The target was a quercetin dioxygenase-like cupin family protein from Actinomycetes: MAVVRATAEPVEMHGFRFTPLASPSRGTTTLAMWTVTAPPGASSPRHSMTEEEVLLVQRGRVVAHVGDASWELAAGDGVVVPPGEEFLLDNPFDEPADLLACTTAGMRARVGGAEITPPWAL

The starting design was a 90-residue minibinder: NKLTYEEMEKLFFEYMKSNGEARESLLNALEEADEDSEQEISFVVGVFEYVIGKEKGIPIDFKEMNRMAGRLAKKLLKEFLAYKKRMGLN

Predicted starting complex, target first:
Amino acid sequence: MAVVRATAEPVEMHGFRFTPLASPSRGTTTLAMWTVTAPPGASSPRHSMTEEEVLLVQRGRVVAHVGDASWELAAGDGVVVPPGEEFLLDNPFDEPADLLACTTAGMRARVGGAEITPPWAL
Amino acid sequence: NKLTYEEMEKLFFEYMKSNGEARESLLNALEEADEDSEQEISFVVGVFEYVIGKEKGIPIDFKEMNRMAGRLAKKLLKEFLAYKKRMGLN
Repeated sequence: MAVVRATAEPVEMHGFRFTPLASPSRGTTTLAMWTVTAPPGASSPRHSMTEEEVLLVQRGRVVAHVGDASWELAAGDGVVVPPGEEFLLDNPFDEPADLLACTTAGMRARVGGAEITPPWAL
Repeated sequence: NKLTYEEMEKLFFEYMKSNGEARESLLNALEEADEDSEQEISFVVGVFEYVIGKEKGIPIDFKEMNRMAGRLAKKLLKEFLAYKKRMGLN
């Protein structure tokens, strides 16, 4: 049993801000969760995950690119990204967006040919 | 106590020499890279710069870390694309 507190130090990469919430170093065994802040104009690298990822929009709007398809998501919407599926998140809009992300503890991200564990999931 | 680009570059390559998994990840990214891969390489470099900073107890300035990662990524991509072209047989 662990209590999740909103006190984690954020990590900033490529304009995105990632704030850990629940992860193995924070008391989980199976799940990893963090928030993402996407400022206006932010675009992530194209990547895939070794595990399923769910993203839920909490505020603002984003475009989720999964494989060759894309969807505009607003607050209350989300996307389920299967393991191994190429994903890119962008915010082409003029206001920031906030998302909640959830995946399996121990997942690895693949960016180009590299396989790494994002720091916010540890 | 602020690291220069040259100091971070040195630490980065020292880390790559001592951590085979990290080195393999970077090399795989570069082998698959093309002229449009700078953002991907910069992200990978940035992750390892963050890890290096945390391991060595160096305060992290994300604006500078990401700038240094972009600069190093440009260098690595340029050099490796040139290397691949030179090693292209036929």

The site was made of strands, loops and a short helical stretch, mainly target P10 to F18, S43 to R46 and R108 to W120. Binder helix 2 lay against target R108 to E115, helix 4 lay beside target V11 to M13, and helix 3 covered the largely nonpolar surface between them. All structures and binding outcomes here were computed, not measured.

## Variant 1

The edits were E to Y at position 32 and S to A at position 42. Binder E32 had formed a salt bridge with target R110 and rested on target G113, while binder S42 only grazed target H14. The pair was predicted to be harmless but no better, and was not kept. Y32 still touched target G113 without the salt bridge, suggesting that this charge pair was dispensable.

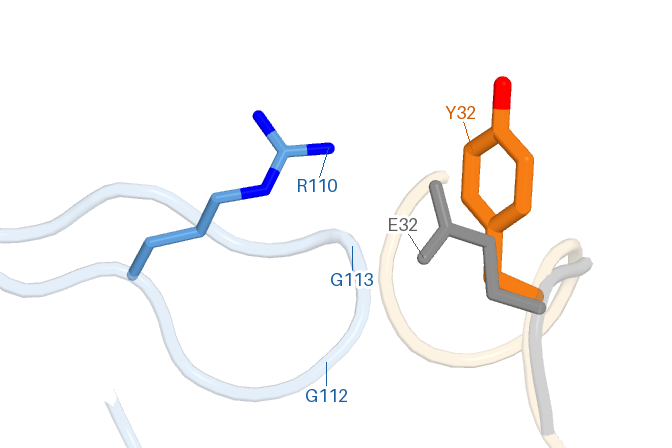
E to Y at position 32 beside target R110, G112 and G113, with the old side chain gray, the new one orange and target residues blue. The close-ups each come from a single predicted structure, whose polar contacts are dashed; some don't hold up in repeat predictions, and the text doesn't count them.

## Variant 2

E to F at position 21 came with E to Y at position 32, replacing the helix 2 glutamates that paired with target R108 and R110, respectively. This was predicted to be very harmful, and no reliable pose emerged. Since Y32 had been tolerated before, the likelier cause was the loss of the charge facing target R108.

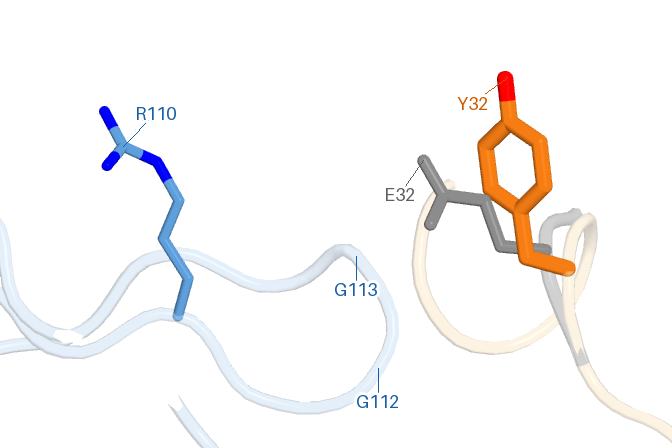
E to Y at position 32, with target R110, G112 and G113.

## Variant 3

E to A at position 32 removed the partner of target R110, and F to Y at position 62 added a hydroxyl to a helix 4 ring lying on target V11 and E12. The combination was predicted to be harmful. The binder could not be placed with confidence, so contacts offered no explanation.

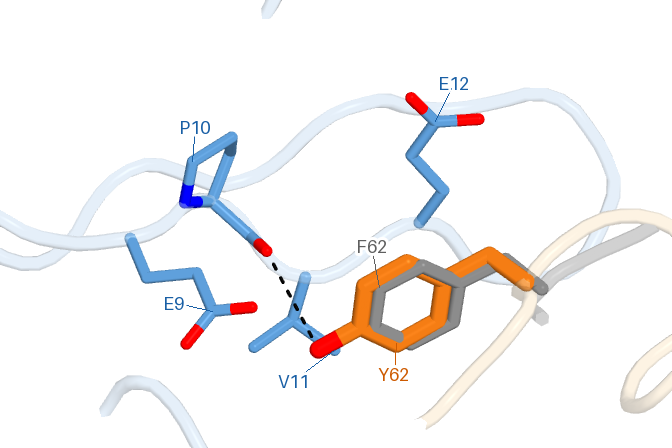
F to Y at position 62, with target E9 to E12.

## Variant 4

Helix 3 received F to M at position 48 and K to Y at position 54. Binder F48 had leaned on target I116, and binder K54 had just reached target E9. The predicted effect was very harmful, with an uncertain pose. Flexible methionine may have replaced the rigid ring poorly, but neither edit was tested alone.

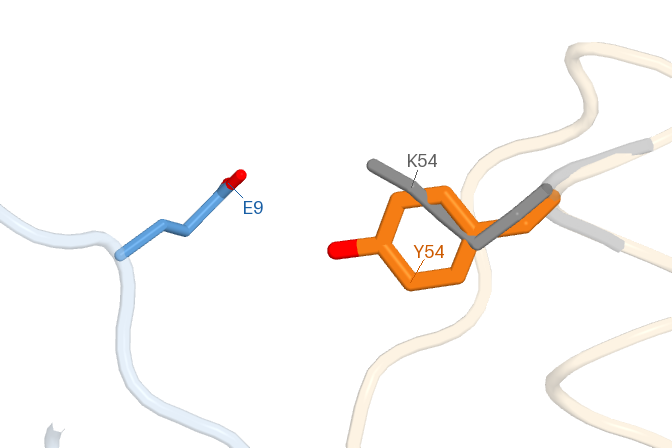
K to Y at position 54 near target E9, with the variant laid onto the earlier design's pose.

## Variant 5

This variant combined E to G at position 40 with F to A at position 62. Binder E40 had touched target V111, and binder F62 had covered target V11 and E12. Trimming both was predicted to be very harmful. No dependable pose remained, but glycine could have loosened helix 3, and alanine offers far less packing surface than a ring.

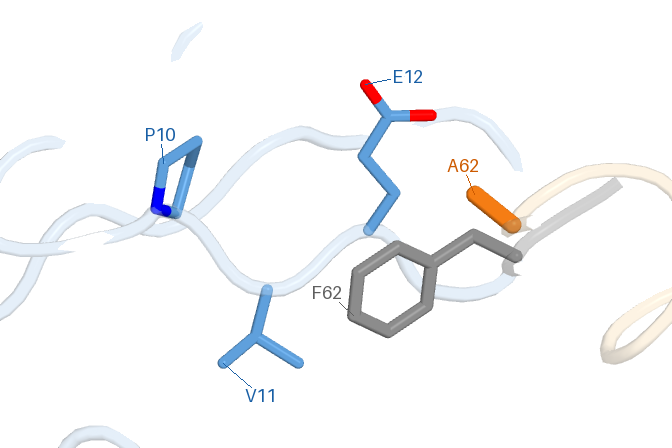
F to A at position 62, with target P10, V11 and E12.

## Variant 6

The edits were G to S at position 46, in helix 3, and N to D at position 66, in helix 4. Binder G46 had skimmed target M13, while binder N66 hydrogen-bonded to the backbone of target E12. Together they were predicted to be helpful, and this became the best design so far.

S46 hydrogen-bonded to target H14, and D66 bonded to that residue's backbone while lying against target M13 and H14. Binder S42 also gained a bond to the histidine, although binder F43 lost one. This polar network probably explained the gain, but the credit could not be divided.

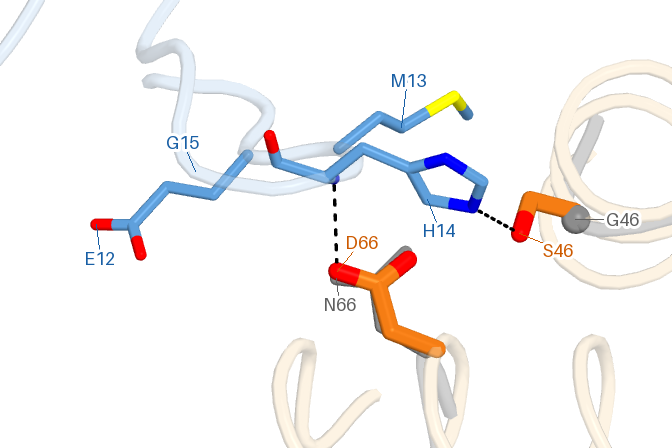
N to D at position 66 and G to S at position 46, with target E12 to G15.

## Variant 7

E to D at position 32 shortened the partner of target R110, and S to R at position 46 replaced the serine bonded to target H14. Against the best design so far, this was predicted to be harmful. D32 lost the salt bridge. R46 reached the backbone of target E12 and lay across target M13 and H14, both of which binder F43 stopped touching. The long arginine may have crowded out the ring.

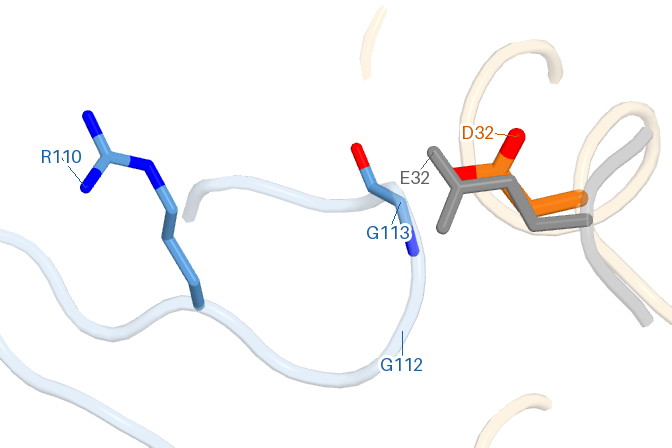
E to D at position 32, with target R110, G112 and G113.

## Variant 8

E to K at position 32 reversed the charge facing target R110, while D to P at position 66 replaced the aspartate on target M13 and H14. These edits were predicted to be very harmful. K32 kept only its contact with target G113, and P66 lost the backbone hydrogen bond, merely brushing target E12. Proline may have distorted helix 4, since binder M65 also left target M13, and charge repulsion could have added to the cost.

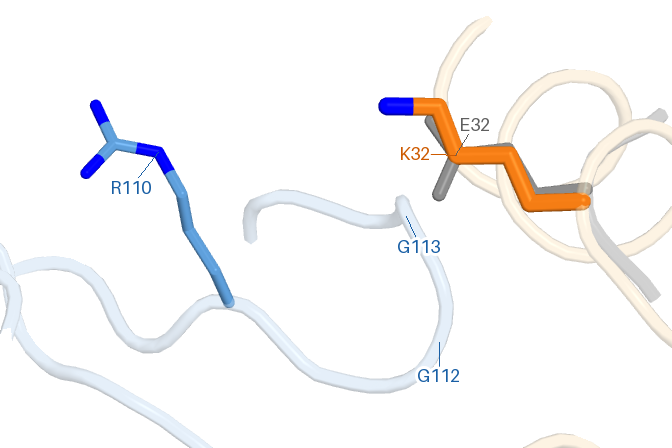
E to K at position 32, with target R110, G112 and G113.

## Variant 9

Helix 3 took E to D at position 40 and F to W at position 43. Binder E40 had touched target V111, and binder F43 sat among target M13, H14, P45, V111 and I116. The pair was predicted to be helpful and was carried forward.

D40 stayed on target V111. W43 kept target M13, H14 and P45 but exchanged target V111 and I116 for F16 and F18. The larger indole plausibly suited this aromatic patch, though its effect was not isolated.

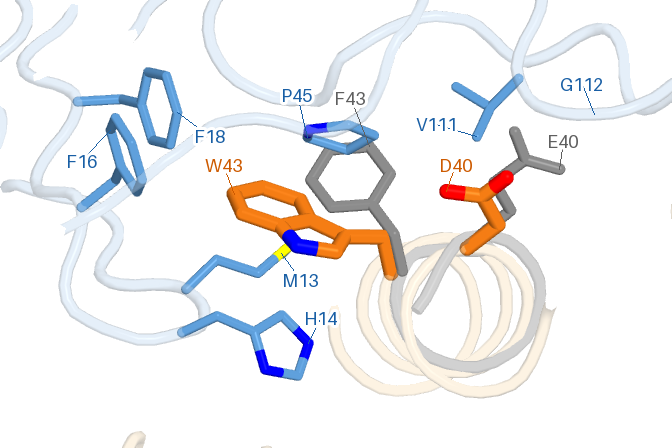
F to W at position 43 and E to D at position 40, with target M13, H14, F16, F18, P45 and V111.

## Variant 10

S to L at position 25 and Y to F at position 50 each removed a hydroxyl. Binder S25 had touched target A114 and hydrogen-bonded to the backbone of target E115, while binder Y50 lay on target V11 and P119. The result was predicted to be very harmful.

F50 kept its contacts and added target M13. L25 lost the hydrogen bond, and nearby binder E21 and A29 parted from target R108 and A114. The bulkier leucine may have pushed helix 2 away.

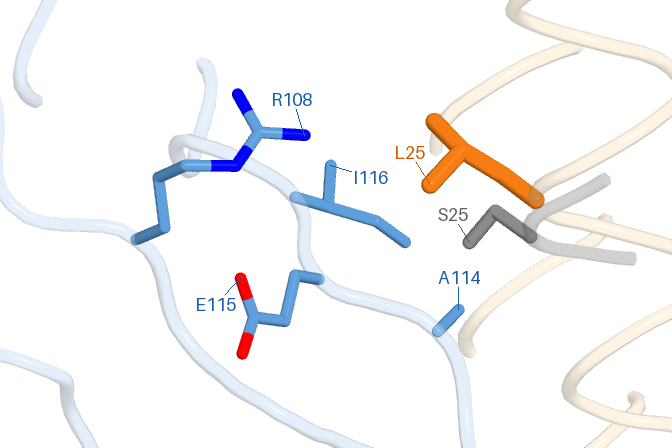
S to L at position 25, with target R108, A114, E115 and I116.

## Variant 11

The edits were A to F at position 29, in helix 2, and Q to Y at position 39, in helix 3. Binder A29 had touched only target A114, and binder Q39 by then had no lasting contact. Predicted to be helpful, both edits joined the best design so far.

F29 spread over target V111, G112 and A114, Y39 hydrogen-bonded to the backbone of target S43, and binder D40 gained target P45. The target's small glycine and alanine probably left room for a ring, although either edit could have supplied the gain.

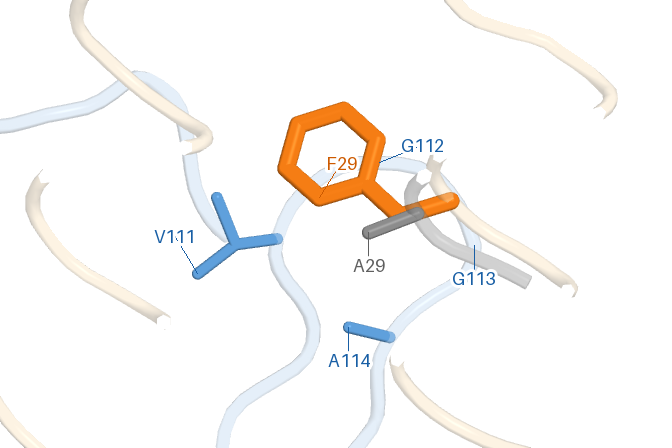
A to F at position 29, with target V111 to A114.

## Variant 12

E to D at position 32 was paired with D to E at position 66. Binder E32 now only grazed target G112 and G113, whereas binder D66 touched target M13 and bonded to the backbone of target H14. The swaps were predicted to be harmful. D32 made no stable contact, and E66 touched target H14 without the hydrogen bond. Side-chain length therefore seemed to matter at position 66, even with the charge preserved.

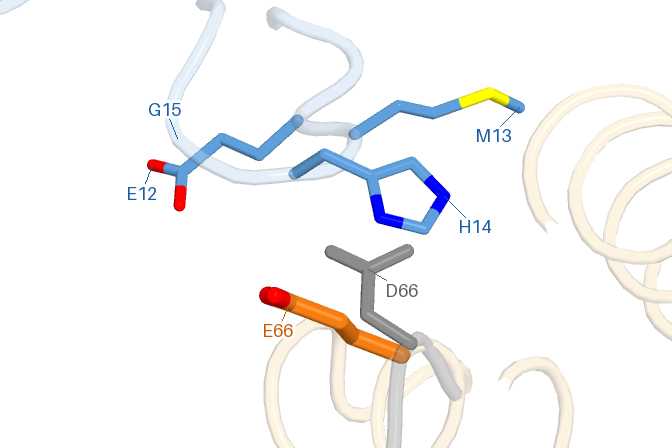
D to E at position 66, with target E12 to G15.

## Variant 13

E to N at position 32 altered the light contact with target G112 and G113, and V to Y at position 44 replaced a helix 3 valine seated on target V111 and A114. This variant was predicted to be very harmful. N32 brushed target G113, while Y44 left target V111 and lay on target A114 and I116. Tyrosine was perhaps too large for the valine's space.

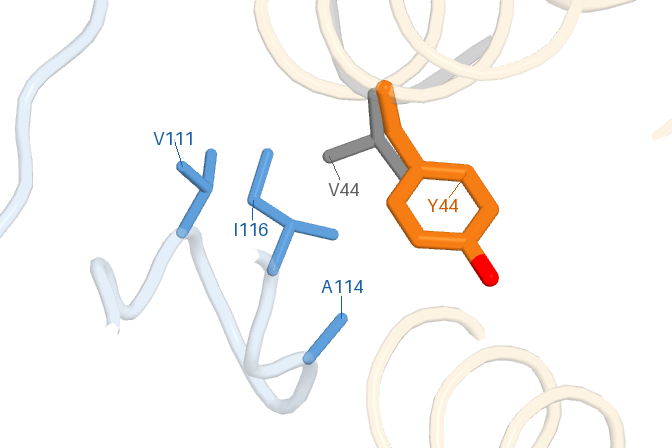
V to Y at position 44, with target V111, A114 and I116.

## Variant 14

E to D at position 21 shortened the partner of target R108, and V to A at position 47 trimmed a helix 3 residue touching target M13, I116 and P119. The predicted effect was harmful. D21 lost the salt bridge, and A47 scarcely reached target M13 and I116. Both side chains were probably too short.

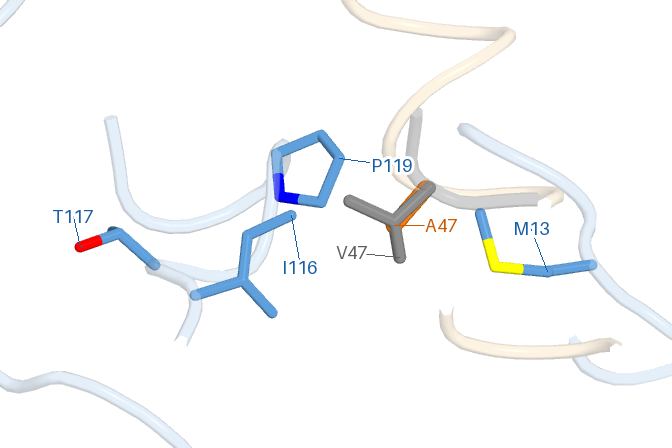
V to A at position 47, with target M13, I116, T117 and P119.

## Variant 15

D to E at position 40 restored the original glutamate where the aspartate had touched target P45 and V111. G to L at position 53 changed a helix 3 residue with no regular target contact. The edits were predicted to be harmless, bringing no clear change, and were not kept. E40 made the same contacts and L53 made no steady ones, which suggested that W43 had mattered more than D40 in variant 9.

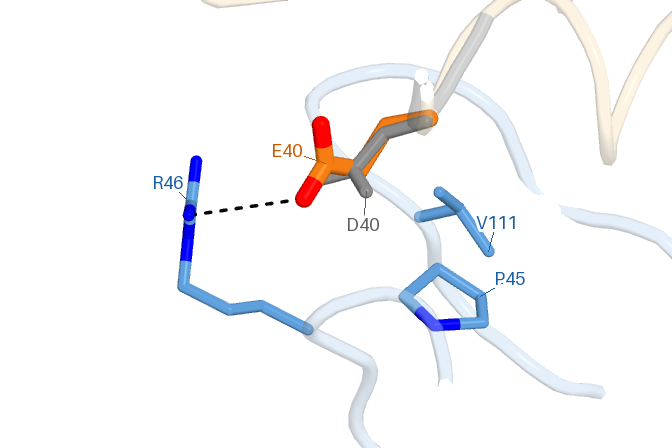
D to E at position 40, with target P45, R46 and V111.

## Variant 16

W to F at position 43 came with F to H at position 62. Binder W43 had nestled among target M13, H14, F16, F18 and P45, and binder F62 had covered target V11 and E12. Together they were predicted to be very harmful. F43 lost target F16 while gaining target W120, and H62 hydrogen-bonded to target E12 but lost target V11. The new contacts apparently did not make up for the lost nonpolar packing.

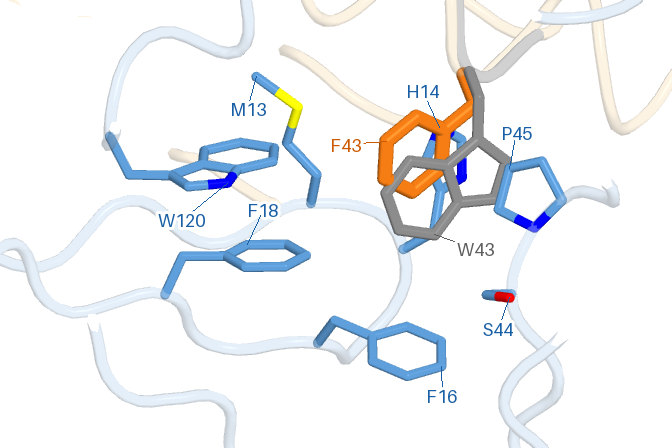
W to F at position 43, with target M13, H14, F16, F18, P45 and W120.

## The final design and what the predictions favored

Variant 11 was the best overall and was predicted to bind far better than the start. It carried F29, Y39, D40, W43, S46 and D66: NKLTYEEMEKLFFEYMKSNGEARESLLNFLEEADEDSEYDISWVVSVFEYVIGKEKGIPIDFKEMDRMAGRLAKKLLKEFLAYKKRMGLN

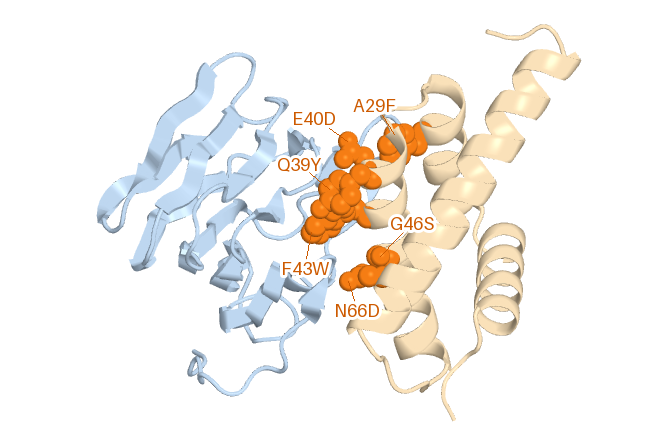
The whole final complex, with the target pale blue, the binder pale orange and side chains that differ from the start as orange spheres.

The predictions favored a nonpolar core on helix 3, with tryptophan at position 43 reaching target F16 and F18, and valines at 44 and 47 against target V111, A114, I116 and P119. Binder rings surrounded it: F29 over target V111 and A114, F48 on target I116, and Y50 and F62 on target V11.

The favored polar groups were those with matching reach: binder E21 to target R108, binder S25 and Y39 to the target backbone, and binder S46 and D66 around target H14. Positions 32, 40, 42 and 53 tolerated some change.

Because edits came in pairs, the cautions remain inferences. The predictions disfavored bulky residues at binder positions 25, 44 and 46, shorter ones at 21 and 47, proline or glutamate at 66, and replacement of W43, F48 or F62.